How can a binder grip a surface where greasy side chains lie among acidic ones? Covering the first sheds water favorably, while covering the second can be costly unless they find polar partners. That is the problem posed by this site on a thioredoxin family protein from Ignavibacteriota, and the binder is a nanobody. All structures and outcomes here are computer predictions, not measurements.

Target sequence: MNDIITKGISNGISYEAYRELIDTLLAEGKATGLDQSEKRVADTRLNVARMRRNDKTIGILDEVQETLSSIDRPQTWLIITEGWCGDSSQVIPVINRMAEVNPAISLKHVMRDENDDLMNLFLTNEAKSIPKIIVIDEESKEVIGTWGPRPAELQAKAIARKNDPNPISSHDFAIQTQQWYNADKGVSIQKEFIEVVKDRVESV

Starting nanobody: QVQLQESGGGLVQAGGSLRLSCAASGSISQIIAMTWYRQAPGKQREWVATMMQGGIKLYASSVEGRFTLSRDNAKNTVYLQMNSLKPEDTAVYYCNLLDDDGSYWGQGTQVTVSS

Co-folded model of the target and the binder:
Amino acid sequence: MNDIITKGISNGISYEAYRELIDTLLAEGKATGLDQSEKRVADTRLNVARMRRNDKTIGILDEVQETLSSIDRPQTWLIITEGWCGDSSQVIPVINRMAEVNPAISLKHVMRDENDDLMNLFLTNEAKSIPKIIVIDEESKEVIGTWGPRPAELQAKAIARKNDPNPISSHDFAIQTQQWYNADKGVSIQKEFIEVVKDRVESV
Amino acid sequence: QVQLQESGGGLVQAGGSLRLSCAASGSISQIIAMTWYRQAPGKQREWVATMMQGGIKLYASSVEGRFTLSRDNAKNTVYLQMNSLKPEDTAVYYCNLLDDDGSYWGQGTQVTVSS
Repeated sequence: MNDIITKGISNGISYEAYRELIDTLLAEGKATGLDQSEKRVADTRLNVARMRRNDKTIGILDEVQETLSSIDRPQTWLIITEGWCGDSSQVIPVINRMAEVNPAISLKHVMRDENDDLMNLFLTNEAKSIPKIIVIDEESKEVIGTWGPRPAELQAKAIARKNDPNPISSHDFAIQTQQWYNADKGVSIQKEFIEVVKDRVESV
Repeated sequence: QVQLQESGGGLVQAGGSLRLSCAASGSISQIIAMTWYRQAPGKQREWVATMMQGGIKLYASSVEGRFTLSRDNAKNTVYLQMNSLKPEDTAVYYCNLLDDDGSYWGQGTQVTVSS
């Protein structure tokens, strides 16, 4: 396995520690990462509220729970993220609930700006897009899949906006993106991500 | 089960320098951040500076440019170089370690800056 990936796993922290880090930094008026602008701090504060809501409300689909429970080979799910990332605030709580289903799954988080070498191995369309989930089989030490930064429908909208000569504002797009997640209720995340992780699980 | 040992405090004249050390030992999980706080008599504890796992350094505005973090990962030790000290820097300085299991505090080291 690539030494950069091994280091990333070693640096990885639990969901609880990731949340504690964010709360600690916000108490001091700080965000995660290099950019400590007022905007990044404000975005981080909003994301804490989003994650609290998602922690209370996200349910795991019965078919997804069954598939997760059948995984018998240990896996590590390594997420590249930052506290200011709006997509992370919607994706990560869902992934955490999925990981909680099966103790063979180890969920770990690393900050993008603390792990630039790892981020450069897992670009999306040549960009440092987050969240990015790397799925590693612990027995073989191989990367068996990746997912991110967004569900396919939402990613298509993001690409279309990027290519639009007269795009809506980034503020308006962020609102639409969060509304999309709220309506989807984590379903697309679950349906897409389960296909990535079940590559090592036989259908029964 | 994690122990933090601060050292390097003392009495110094205004404009002088001190270097604080915080050495972590024991059953340390994955270190996330090591942070310096300070508390002057009759005041609330104040954040000073944080060293992140990947090397990002964050400073309170009151100390930025005068205080510098560094570390020795082999010794699990963080250093705070304090230059151009002012009487308002007088406080007990505490080290905090955040790891994957929780948060740990040292006993503190006194810094006194005389005018």

Numbering runs sequentially along each chain, not by an antibody scheme. At the start, the binder's CDR1 lies near target residues S10 to L21, CDR2 reaches L34 and the acidic D113 and E114, and CDR3 meets S14, E20 and L21. The starting design is the first running best.

How do M52H and L58D together alter the interaction with the target? Prediction: it is greatly diminished.

In CDR2, binder M52 rests against target L21 and E114, and binder L58 against target Q36. The variant cannot be placed reliably, so its contacts are unknown. Losing hydrophobic surface may hurt, but neither change can be singled out.

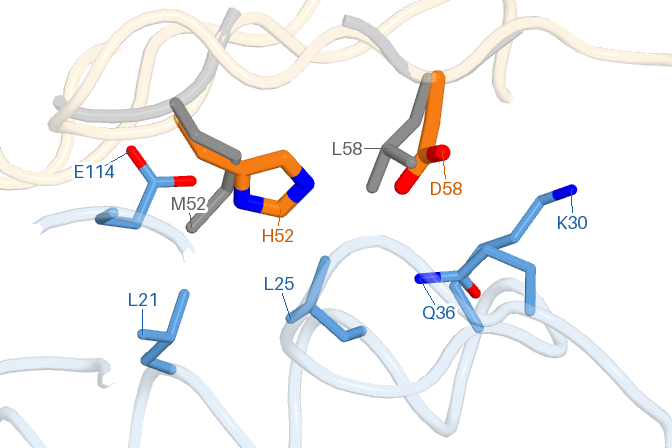
M52H and L58D laid onto the earlier pose near target L21, L25, K30, Q36 and E114, with old side chains gray, new ones orange and target residues blue. Dashes in these pictures mark polar contacts in a single prediction; some don't hold up in repeat predictions, and the text doesn't count them.

Where does G54N stand relative to the running best? Prediction: far behind.

Binder G54, in CDR2, hydrogen-bonds through its backbone to target E114. With asparagine, no dependable binding geometry emerges. This version of the loop may rely on glycine's flexibility.

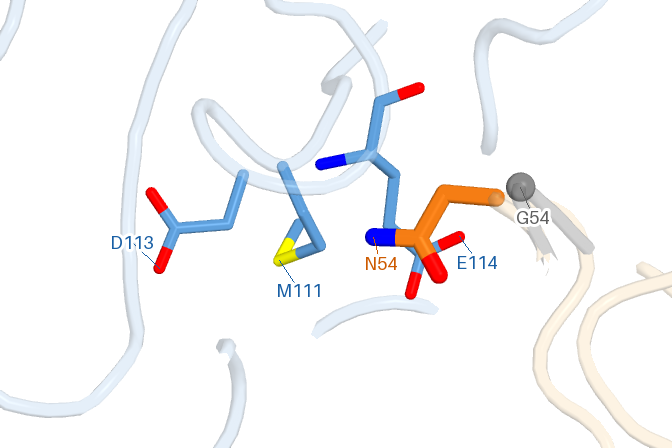
G54N laid onto the earlier pose near target M111, D113 and E114.

Is I32V a stronger binder than the running best? Prediction: yes, stronger.

Binder I32, in CDR1, touches target I13, A17 and L21. Valine keeps I13 and L21 but lets go of A17, while binder M52 gains target L25. The smaller hydrophobic side chain may let the surfaces settle together better. I32V is carried forward.

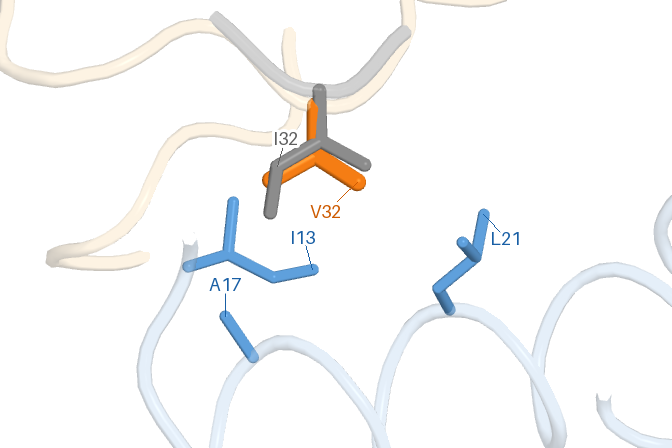
I32V beside target I13, A17 and L21.

With G54L, does the binder become more or less sticky toward the target? Prediction: less sticky.

Leucine preserves glycine's backbone bond to target E114 and adds contact with N11 and E114, while binder L58 reaches target L25. These gains do not explain the decline, which may again reflect the loop's flexibility.

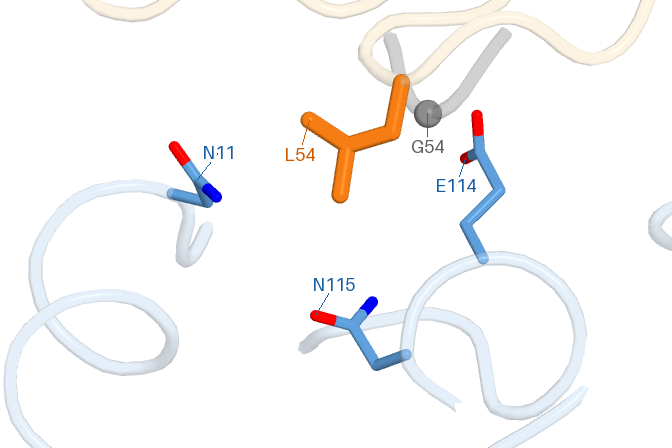
G54L beside target N11, E114 and N115.

Does S103K leave binding increased, decreased or unchanged? Prediction: increased.

Binder S103, in CDR3, has no lasting contact with the target. The longer, positive lysine lies against target E20, forms a salt bridge with it and hydrogen-bonds to T24. Pairing with this acid is the likely benefit, and S103K joins I32V in the running best.

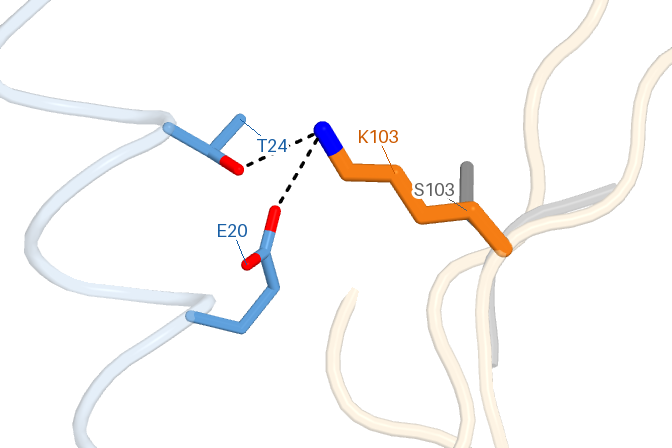
S103K beside target E20 and T24.

How does G54L alter the interaction now that K103 is present? Prediction: it is diminished.

Leucine again keeps the backbone bond and leans on target E114, but binder M52 loses touch with that residue. The gain in CDR3 does not seem to offset the cost of this CDR2 change.

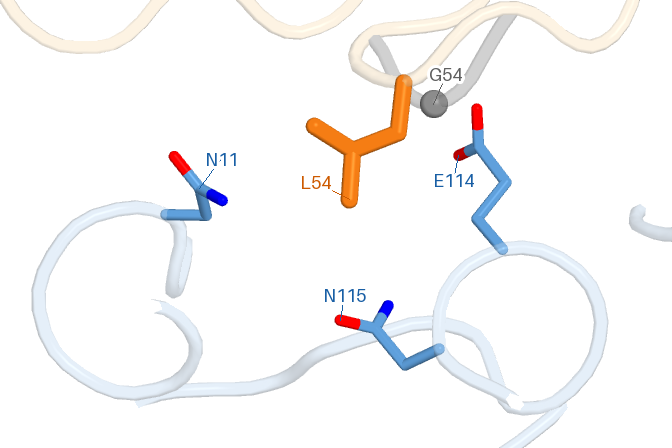
G54L near target N11, E114 and N115.

Where does L58R stand against the running best? Prediction: far behind.

Like leucine, arginine contacts target Q36, and it adds a hydrogen bond to the backbone of G33. Binder I56, however, loses its contact with G33. A long, charged side chain may disturb the neighboring fit by more than the new bond repays.

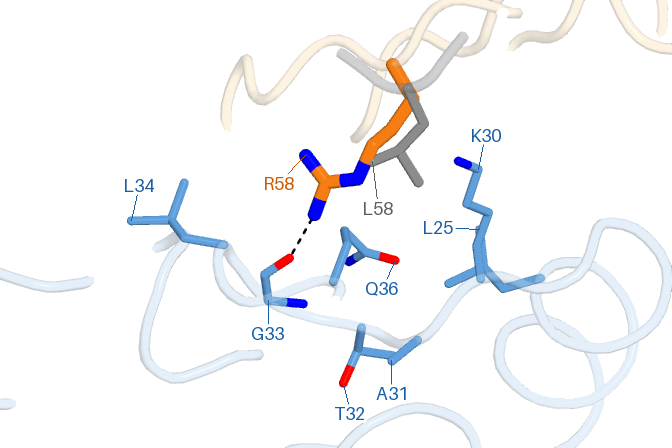
L58R among target L25, K30, G33, L34 and Q36.

Do G54L and G55R together make a stronger binder? Prediction: yes, stronger.

Both CDR2 positions keep the backbone bonds their glycines make to target E114, and both new side chains lie against it. R55 also hydrogen-bonds to the backbone of target D113. Binder Q53 gains a backbone bond to E114, while M52 loses contact with it.

Since G54L alone sets this same running best back, the improvement points to G55R, at least alongside L54. Arginine's reach and charge plausibly suit this acidic patch. Both changes are carried forward.

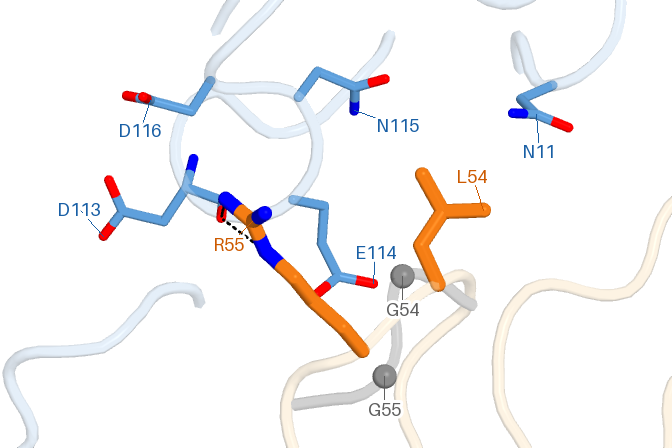
G54L and G55R beside target N11, D113, E114, N115 and D116.

With L54T, does the binder become more or less sticky? Prediction: about equally sticky.

Threonine retains leucine's contact and backbone bond with target E114 and adds hydrogen bonds to its side chain and backbone. These may only replace bonds to water. The running best keeps L54.

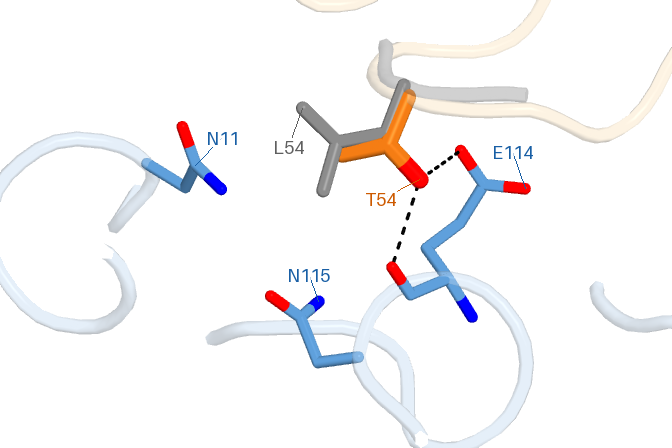
L54T beside target N11, E114 and N115.

How would you classify the effect of I56E on binding? Prediction: sharply decreased.

Binder I56, in CDR2, nestles against target G33, L34, D113 and E114, with a backbone bond to E114. Glutamate keeps all of this but brings a negative charge close to D113 and E114. Repulsion, along with a poorer match to L34, is the likely cost.

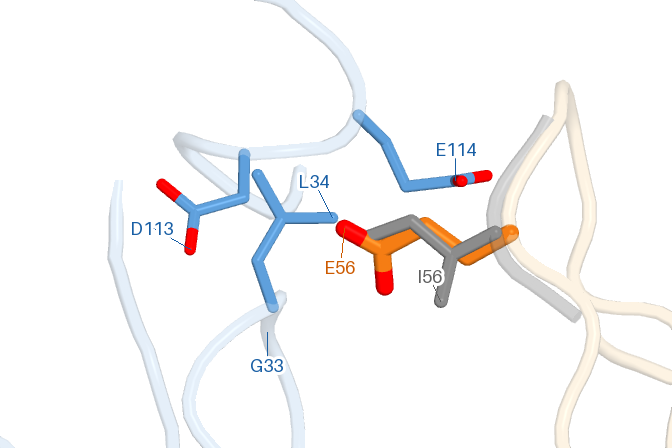
I56E among target G33, L34, D113 and E114.

What does D100N do to the interaction? Prediction: it leaves it essentially unaltered.

Binder D100, in CDR3, hydrogen-bonds to the side chain and backbone of target S14, and asparagine does the same, so the charge seems dispensable. Binder Q30 loses its bond to the backbone of target S10 with little apparent cost. D100 stays.

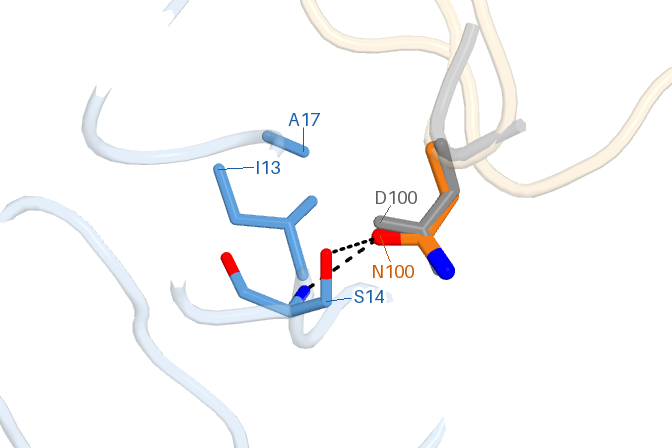
D100N beside target I13, S14 and A17.

Where does a design with R55G and D100N stand relative to the running best? Prediction: far behind.

N100 again holds target S14, and binder Q30 again releases S10. Glycine at 55 keeps its backbone bond to target E114 but gives up arginine's side-chain contact there and the bond to D113. Binder I56 also loses its backbone bond to E114. Because D100N alone makes little difference, removing arginine is the probable cause.

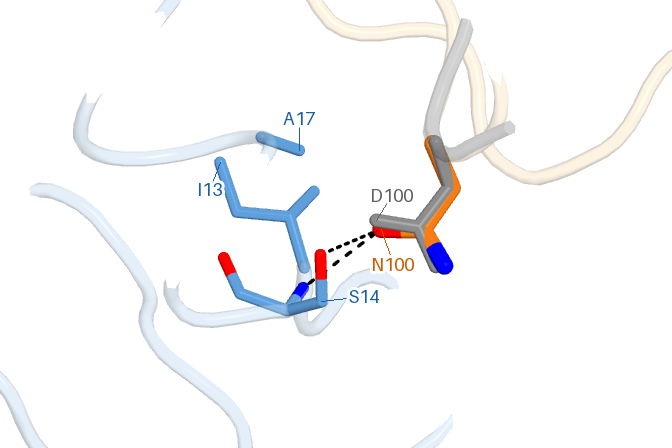
D100N near target I13, S14 and A17.

Do I56N and L58I together make a stronger binder? Prediction: no, much weaker.

Asparagine at 56 stays against target L34 and E114 and adds a hydrogen bond to E114, but loses G33 and D113. Isoleucine at 58 keeps target Q36 and adds K30. Lost hydrophobic contact at 56 would fit the I56E result, though either change could be responsible.

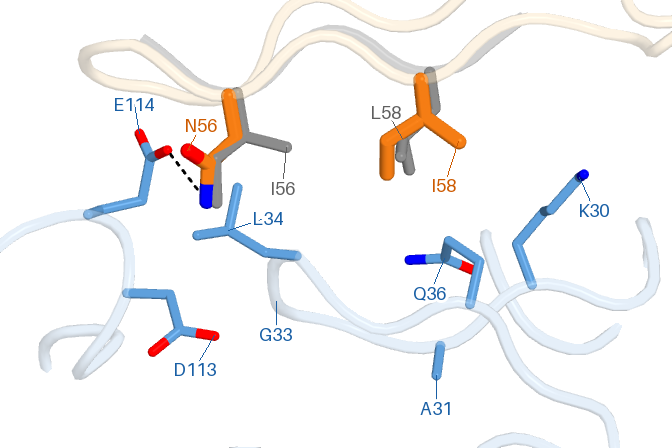
I56N and L58I among target K30, G33, L34, Q36, D113 and E114.

With R55D, does the binder become more or less sticky? Prediction: less sticky.

Where arginine engages target D113 and E114, aspartate only grazes E114. Binder Q53 and I56 also lose their backbone bonds to E114. A short, negative side chain seems unable to hold the loop against this acidic patch.

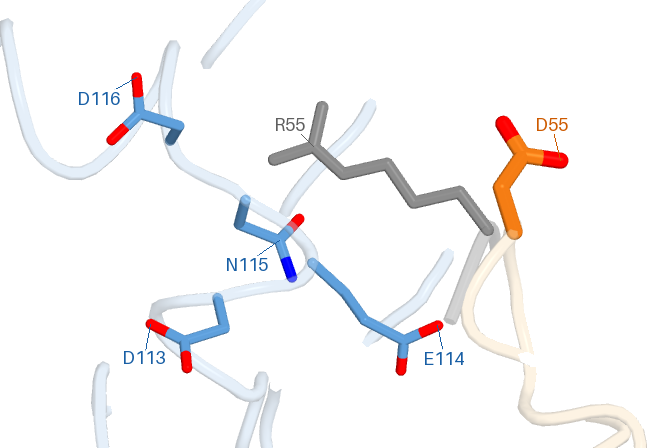
R55D near target D113, E114, N115 and D116.

Do Q53G and L54Y together leave binding increased, decreased or unchanged? Prediction: decreased.

Binder Q53, in CDR2, touches target N11 and hydrogen-bonds to its backbone and to E114, whereas glycine merely brushes E114. Tyrosine at 54 keeps the backbone bond to E114 but trades leucine's side-chain contact there for N11. Binder L58 gains target K30, and Q30 loses its bond to S10. Losing the glutamine's bonds may matter, but the changes are not separated.

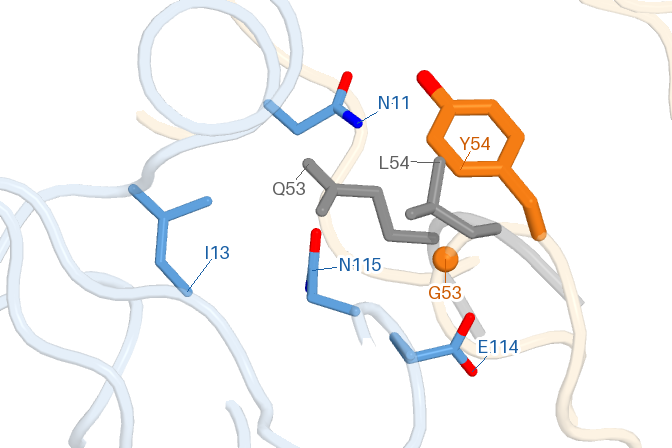
Q53G and L54Y near target N11, I13, E114 and N115.

How do R55K and D100L together alter the interaction? Prediction: it is greatly diminished.

Lysine keeps arginine's contacts with target E114 and forms a salt bridge with D116, but loses the bond to D113. Leucine at 100 touches target I13 in place of aspartate's hydrogen bonds to S14. Binder Q30 gains bonds to the backbone of target N11 and G12. The new contacts apparently do not repay the lost ones, and either change may be the cause.

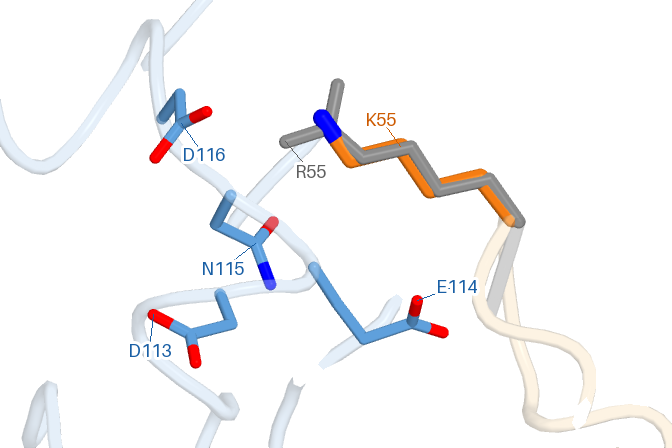
R55K beside target D113, E114, N115 and D116.

The best design overall carries I32V, G54L, G55R and S103K. It is predicted to bind far better than the start, with a confidently modelled interface.

Final nanobody: QVQLQESGGGLVQAGGSLRLSCAASGSISQIVAMTWYRQAPGKQREWVATMMQLRIKLYASSVEGRFTLSRDNAKNTVYLQMNSLKPEDTAVYYCNLLDDDGKYWGQGTQVTVSS

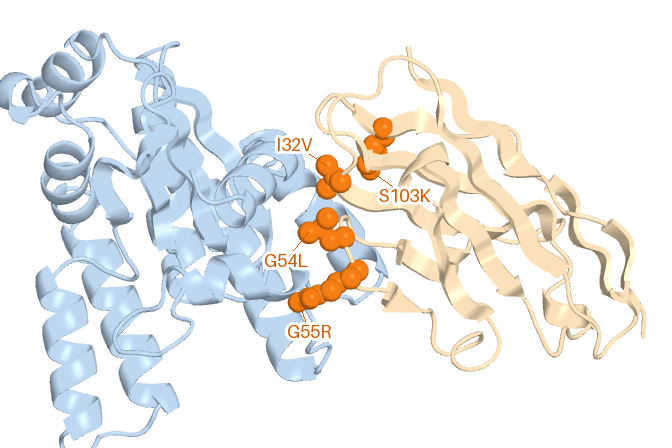
The whole final complex, with the target pale blue, the binder pale orange and the side chains that differ from the start as orange spheres.

What does this target want from a binder? The predictions favor hydrophobic contact flanked by positive side chains that reach the target's acids. On the binder, that means a compact valine at 32 against target I13 and L21, lysine at 103 for E20, and arginine at 55 beside D113 and E114, where the CDR2 backbone also hydrogen-bonds. They favor keeping I56 against target L34 and L58 against Q36. Binder M52 and Q53 are reasonable to retain, though neither is tested alone.

Binder position 100 accepts aspartate or asparagine, both able to hydrogen-bond to target S14. Position 54 accepts leucine or threonine alongside R55, but does better as glycine while 55 is also glycine. The predictions argue against acids at 55 or 56 and arginine at 58, and against counting on an added contact without checking what its neighbors lose.